# Side-chain substitutions in a minibinder against a DUF167 protein

The target is a DUF167 domain-containing protein from an unclassified member of the Elusimicrobiota, and the binder is an 81-residue helical miniprotein.

Target sequence: MPERLVRLKVHPGSSSDRLERRGPDHYEAWVRAPALQGRANEAVLRLLRRDEAFAGKRLRLIKGALSPSKIVSVL

Starting binder sequence: EEEEDRVLEAAMGPDDPAIRMYRRAVRTRAVSARNFRRVFRAARRVVASGGSDEADDELDEAFFEALKEYFRVRARRRRAQ

Folding the sequences together gives this model.
């Protein structure tokens, strides 16, 4: 399976955790975790891993460790 | 070009690991001239606007498309060895 990229827009400190597909390689994510100390990043990766589209895939954050606009590689 | 690098760093920050990946993609000719110009143009708009949400979104999209191209080219080259 070839490695592919997805773009994420992340909303930290939300009332719920949820993931919405906005296009073939574009997702929007809401996480309860705050934007502090990488907590939102960890929560986003966990949220992705639970989703059927990413189940069993290896995920790596490529861009946006300090930004709501993120790029993740999917193997 | 050195000007393009300065503008990109100003728009995104000099130490973003994704910038290093993008520079490698440009250096190895894995980004088309079209995508290179899109990233440069979008980065200039971010700098000119002081970082408006619209300009940031345009840069993020252009940069994302350029990185997708890089990954496709890199995969193709690995298969062709």
């Amino acid at each position: 399976m070839p490695e592919r990229l997805v773009r994420l827009k992340v909303h930290p400190g939300s009332s719920s955790d949820r993931l919405e597909r906005r296009g073939p390689d574009h997702y929007e994510a809401w996480v309860r975790a705050p934007a502090l100390q990488g907590r939102a990043n960890e929560a986003v990766l966990r949220l992705l891993r639970r989703d059927e589209a990413f189940a069993g895939k290896r995920l790596r954050l490529i861009k946006g460790a300090l930004s709501p606009s993120k790029i993740v590689s999917v193997l | 070009e050195e000007e393009e690098d300065r503008v990109l760093e100003a728009a995104m920050g000099p130490d973003d690991p994704a910038i290093r990946m993008y520079r490698r993609a440009v250096r190895t000719r894995a980004v088309s001239a079209r995508n290179f110009r899109r990233v440069f143009r979008a980065a200039r708009r971010v700098v000119a606007s002081g970082g408006s949400d619209e300009a940031d979104d345009e840069l993020d999209e252009a940069f994302f498309e350029a990185l997708k191209e890089y990954f496709r080219v890199r995969a193709r080259r690995r298969r062709a060895q």

The site lies mainly on the target's β-strands, where hydrophobic Leu5, Ile62 and Ile71 sit among basic Arg7, Lys9 and Lys63. Target loops add acidic Glu3 and Asp25. The binder lays helix 4 across this surface, while helix 2 and the preceding loop approach target Ile62 and Lys63.

All structures and effects on binding described here are computed, and none has been measured. Each mutant is compared with the parent, meaning the best design so far, and a substitution is carried forward only if it improves predicted binding.

## D60T

Binder Asp60, in helix 4, forms a salt bridge with target Lys63 and a hydrogen bond with target Ser69. The D60T mutant is classified as affinity-enhancing in the prediction and becomes the parent.

Thr60 hydrogen-bonds to both partners and packs against target Arg7, Lys63, Ser69 and Ile71. Threonine probably suits this mixed surface because its hydroxyl preserves polar bonding while its methyl group adds nonpolar contact.

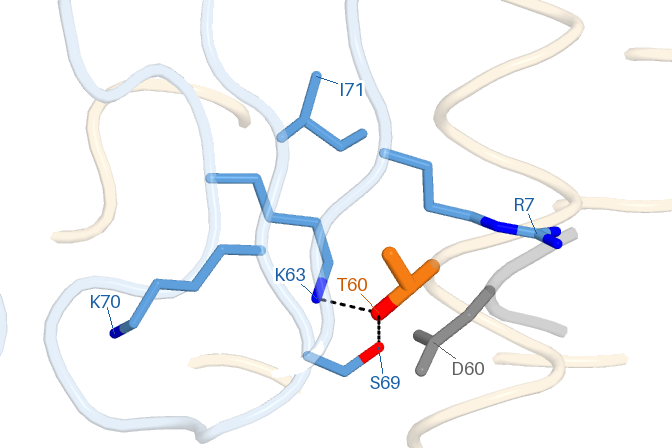
D60T, with the old side chain in gray, the new one in orange, and target Arg7, Lys63, Ser69, Lys70 and Ile71 in blue. Here and below, any dashes link polar atoms that lie close in one sampled model; the text goes by what most predictions agree on, which may be fewer bonds.

## R74Y

In this parent, Arg74 of binder helix 4 only grazes target Glu3. Predicted binding with R74Y holds, so the parent is unchanged.

The tyrosine rests against target Met1 instead. Trading one peripheral contact for another appears to make little difference.

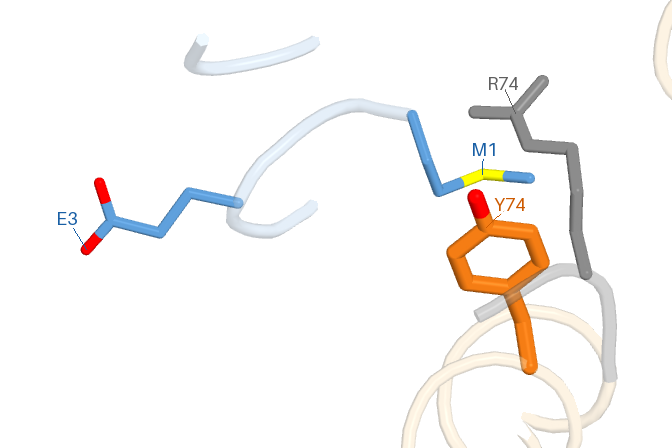
R74Y beside target Met1 and Glu3.

## A18D

Binder Ala18, in helix 2, lies against target Ile62 and Lys63 and shares a backbone hydrogen bond with that isoleucine. If A18D is introduced, binding is expected to stay about the same.

Asp18 makes no persistent target contact, not even the salt bridge that a nearby lysine might invite. The contacts do not explain why these losses are tolerated.

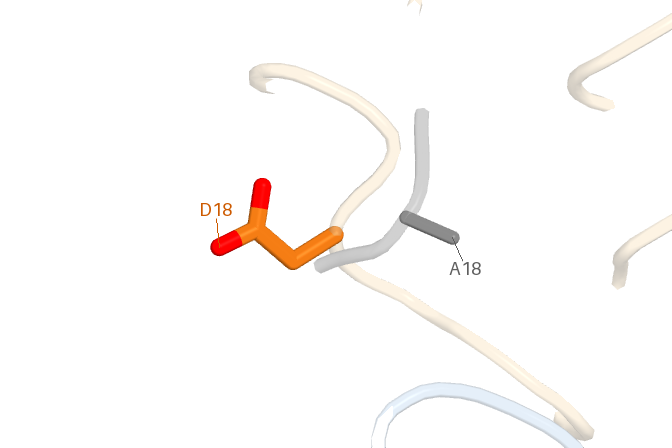
A18D, with the old binder superimposed on the new pose and no target residue near enough to draw.

## F71L

Binder Phe71, in helix 4, packs against target Glu3 and Leu5. For F71L, the predicted consequence is a large improvement in binding. This mutant becomes the parent, carrying both D60T and F71L.

Leu71 touches the same residues as the ring did. Elsewhere, binder Glu61 and Phe64 gain contact with target His26, and binder Pro17 meets target Ile62. The smaller aliphatic side chain may fit better against target Leu5 and let the rest of the interface settle.

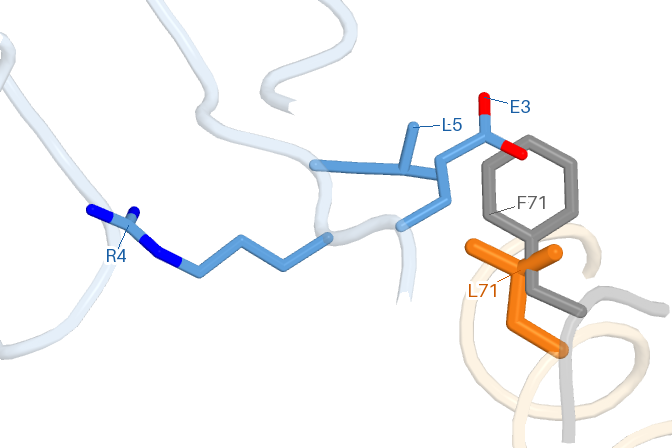
F71L with target Glu3, Arg4 and Leu5.

## M21I

Met21, in binder helix 2, makes only glancing contact with target Glu3 and Ile62. With M21I installed, the design is predicted to be an inferior binder, and methionine stays.

Ile21 packs against target Ile62, but binder Pro17 loses its contact there, and binder Glu61 loses its hydrogen bond to target His26. The rigid, β-branched side chain may gain local packing at the expense of the wider fit.

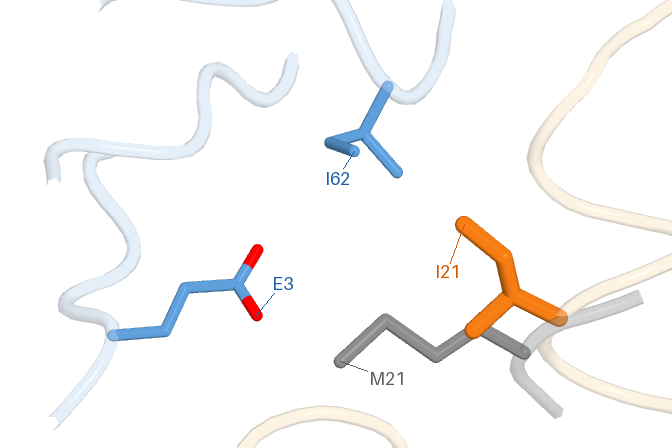
M21I with target Glu3 and Ile62.

## L71E

Binder Leu71 sits against target Glu3 and Leu5. Benchmarked against the parent, the L71E mutant ranks far lower for predicted binding and is set aside.

Glu71 hydrogen-bonds to the backbone of target Glu3, but it brings a negative charge close to that acidic side chain and no longer packs against target Leu5. Repulsion and lost hydrophobic contact probably outweigh the new bond.

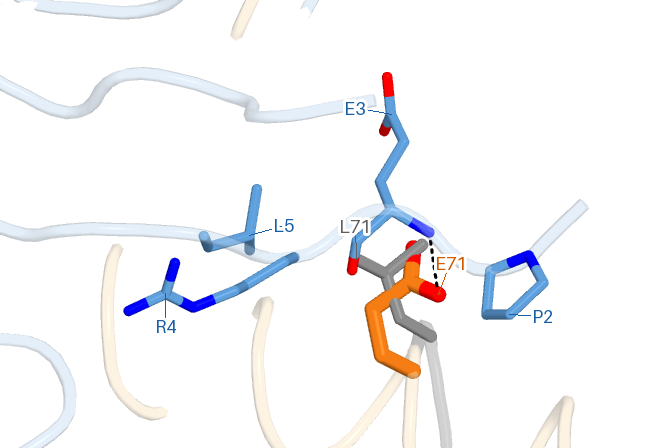
L71E beside target Pro2, Glu3, Arg4 and Leu5.

## M12E

Met12, in a binder loop, leans on target Lys63. The computed classification of M12E is affinity-neutral.

Glu12 keeps that packing and adds a salt bridge to the lysine, while binder Thr60 loses its hydrogen bond to target Ser69. Surface ion pairs often barely repay the cost of shedding water, which may be the case here.

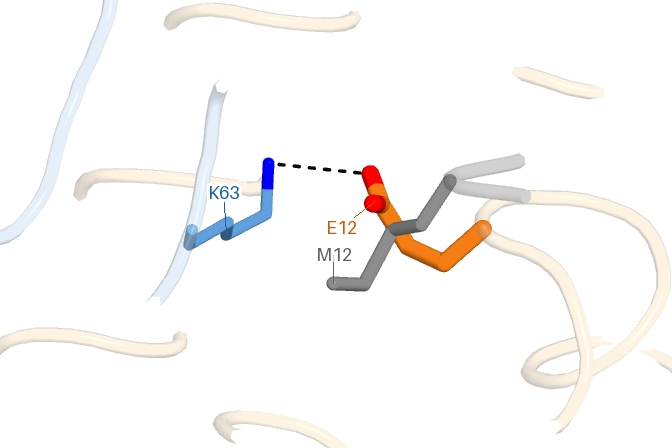
M12E next to target Lys63.

## L67I

Binder Leu67, in helix 4, contacts target Leu5. Modelled binding with L67I worsens, so leucine is retained.

Ile67 still reaches target Leu5, but binder Glu61 and Phe64 both lose contact with target His26. Isoleucine branches closer to the backbone and favors helices less than leucine does, so it may disturb the seating of helix 4.

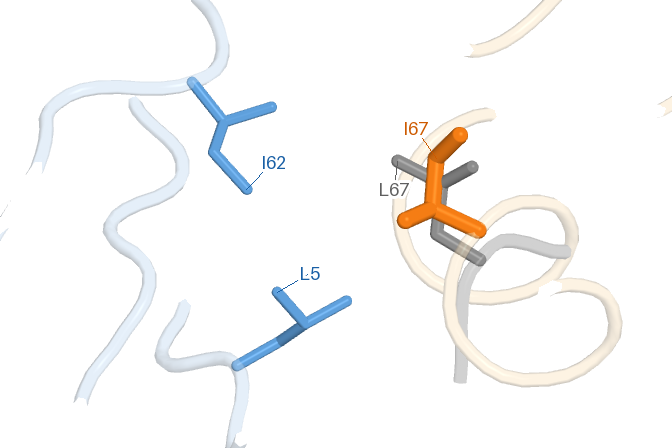
L67I with target Leu5 and Ile62.

## F64S

Phe64, in binder helix 4, spreads over target Leu5, Val6, Arg7, Asp25, His26 and Ile71. If F64S is introduced, binding is predicted to remain much as it is.

Ser64 touches only target Ile71. Binder Glu61 exchanges its salt bridge with target Arg7 for packing, and binder Ala18 gains packing against target Ile62. These adjustments may compensate, or the ring may contribute less than its broad footprint suggests.

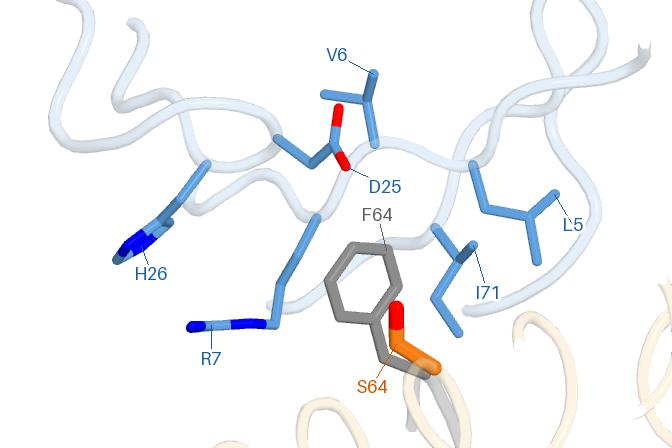
F64S among target Leu5, Val6, Arg7, Asp25, His26 and Ile71.

## E9L

Binder Glu9, in helix 1, has no lasting contact with the target. The computed consequence of E9L is that binding holds.

Leu9 also stays clear of the target. Although contacts shift elsewhere, this position is probably too far from the interface for its charge to matter much.

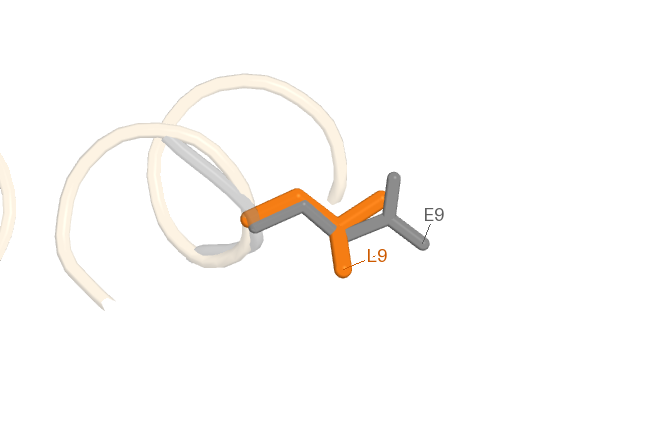
E9L, with no target residue close enough to be shown.

## F64V

The parent still carries Phe64, whose ring spans the target patch around Leu5, Arg7, His26 and Ile71. With F64V installed, the design is expected to be an equivalent binder.

Val64 keeps contact with target Leu5, Arg7 and Ile71. It covers more of the patch than serine does, yet both match the parent, suggesting that extra packing here brings little net benefit.

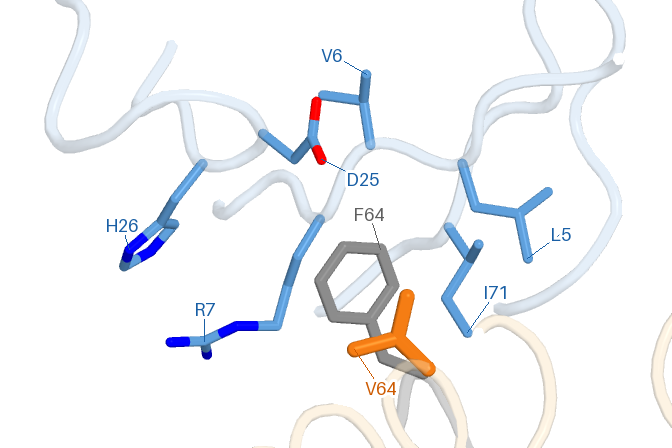
F64V facing target Leu5, Val6, Arg7, Asp25, His26 and Ile71.

## D56I

Binder Asp56, in helix 4, forms a salt bridge with target Lys63 and a hydrogen bond with target Ser67. Compared with the parent, D56I ranks about equally for predicted binding.

Ile56 loses both interactions and merely brushes target Ser67. Water may compete well enough for these polar groups that pairing them is worth little.

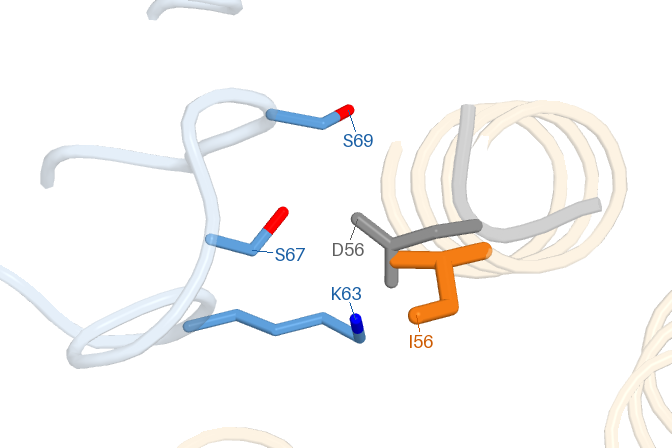
D56I near target Lys63, Ser67 and Ser69.

## F64A

F64A removes the binder ring that covers target Leu5, Val6, Arg7, Asp25, His26 and Ile71, leaving a methyl group. The prediction classifies this mutant as affinity-neutral.

Ala64 contacts only target Ile71. As with serine and valine, binder Glu61 now packs against target Arg7, and binder Ala18 against target Ile62. The recurring pattern suggests an interface that can adjust to losing the ring.

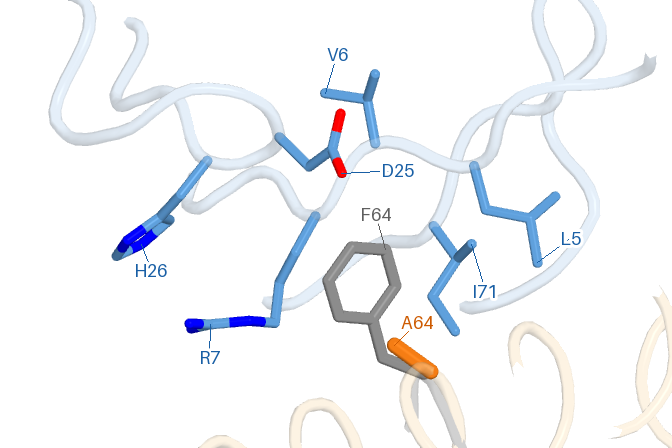
F64A with target Leu5, Val6, Arg7, Asp25, His26 and Ile71.

## D57E

Asp57, in binder helix 4, engages the target through a salt bridge to Lys9, a hydrogen bond to Ser69 and a backbone hydrogen bond to Arg7. Computed binding with D57E holds steady.

The longer Glu57 keeps only the salt bridge. That charge pairing may be sufficient, although no mutant tests its removal.

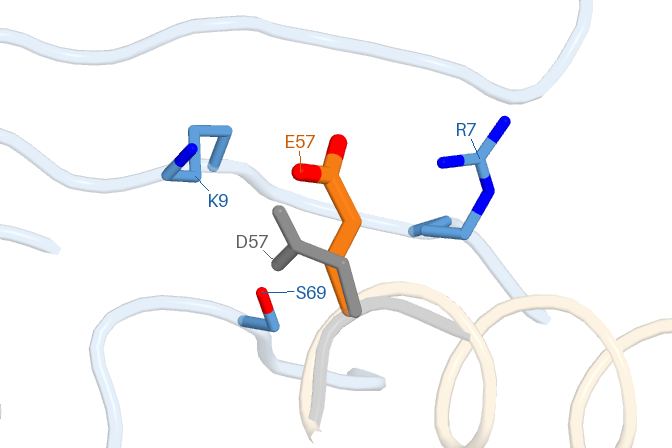
D57E beside target Arg7, Lys9 and Ser69.

## M12A

The parent's loop residue Met12 rests on target Lys63. If M12A is introduced, predicted binding stays about the same.

Ala12 has no stable contact with the target, and other contacts are unchanged. Since glutamate is also tolerated, this position probably contributes little.

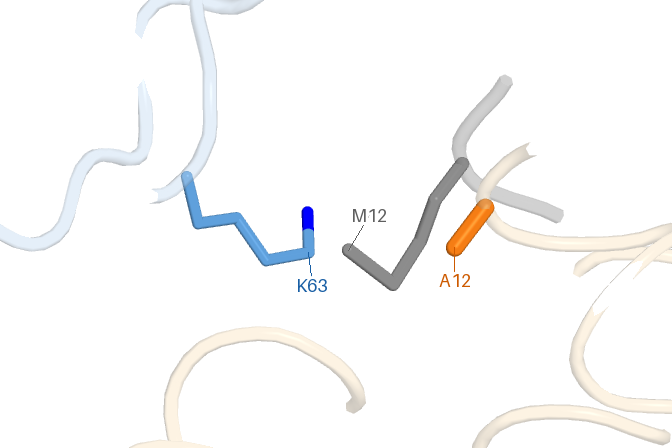
M12A shown with target Lys63.

## L59R

Binder Leu59, in helix 4, also packs against target Lys63. The predicted consequence of L59R is essentially unchanged binding.

Arg59 places a positive charge near that lysine, which loses its salt bridge to binder Asp56 and its packing with binder Thr60. Binder Ala18 gains packing against target Ile62, but the contacts do not readily explain the neutral result.

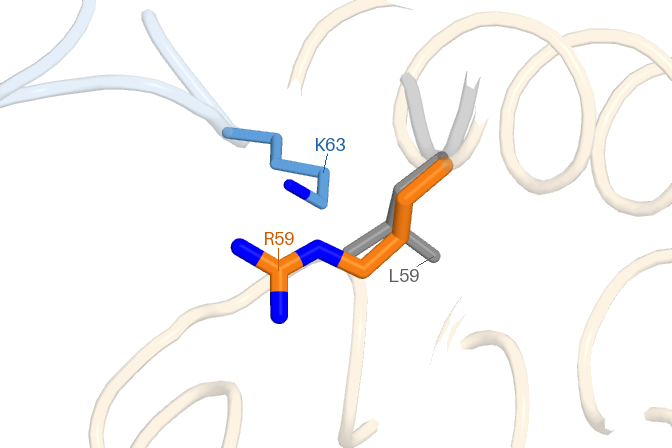
L59R near target Lys63.

## F63M

Binder Phe63, in helix 4, lies against target Lys63. With F63M installed, the design is predicted to be a superior binder, and the substitution is kept.

Met63 packs against target Ile71 instead. Binder Asp16 gains a hydrogen bond to the backbone of target Gly64, and binder Ala18 packs against target Ile62. Both of those gains also occur in neutral mutants, so the likelier cause is the flexible methionine's fit against a hydrophobic partner.

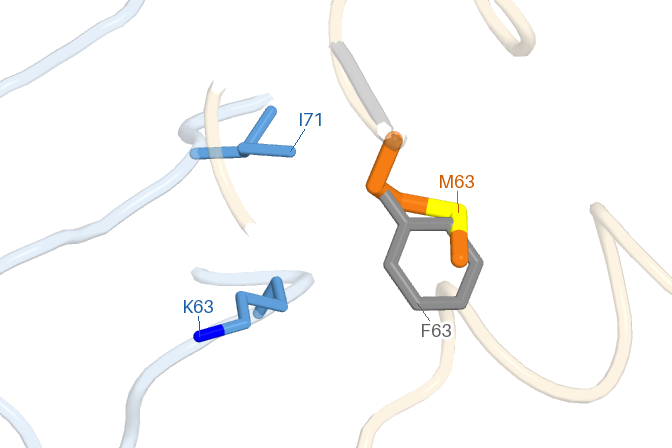
F63M with target Lys63 and Ile71.

## The design with D60T, F63M and F71L

The best design combines D60T, F63M and F71L. It ranks far above the starting binder in predicted binding, and its interface is modelled with confidence.

Final binder sequence: EEEEDRVLEAAMGPDDPAIRMYRRAVRTRAVSARNFRRVFRAARRVVASGGSDEADDELTEAMFEALKEYLRVRARRRRAQ

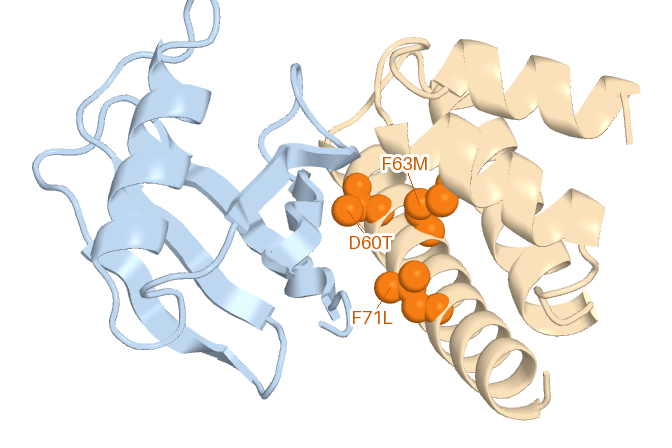
The final complex, with the target in pale blue, the binder in pale orange, and side chains that differ from the start as orange spheres.

## What this target asks of a binder

The predictions favor well-fitted, uncharged side chains at binder positions 60, 63, 67 and 71, along one face of helix 4. Position 60 does better with threonine than aspartate, combining packing with hydrogen bonds to target Lys63 and Ser69. Position 63 favors methionine against target Ile71. Positions 67 and 71 favor leucine against target Leu5, and position 71 shows the largest predicted effects in both directions.

Other contacts are more forgiving. Binder position 64 accepts serine, valine or alanine despite the phenylalanine's broad footprint, and the substitutions tried at 9, 12, 18, 56, 57, 59 and 74 leave predicted binding about level. Each is made singly, so their tolerance in combination is unknown.

The predictions argue against an acidic residue at binder position 71, beside target Glu3, and against β-branched isoleucine at binder positions 21 and 67. On this surface, they reward the shape of the packing residues more than added bulk or an extra salt bridge.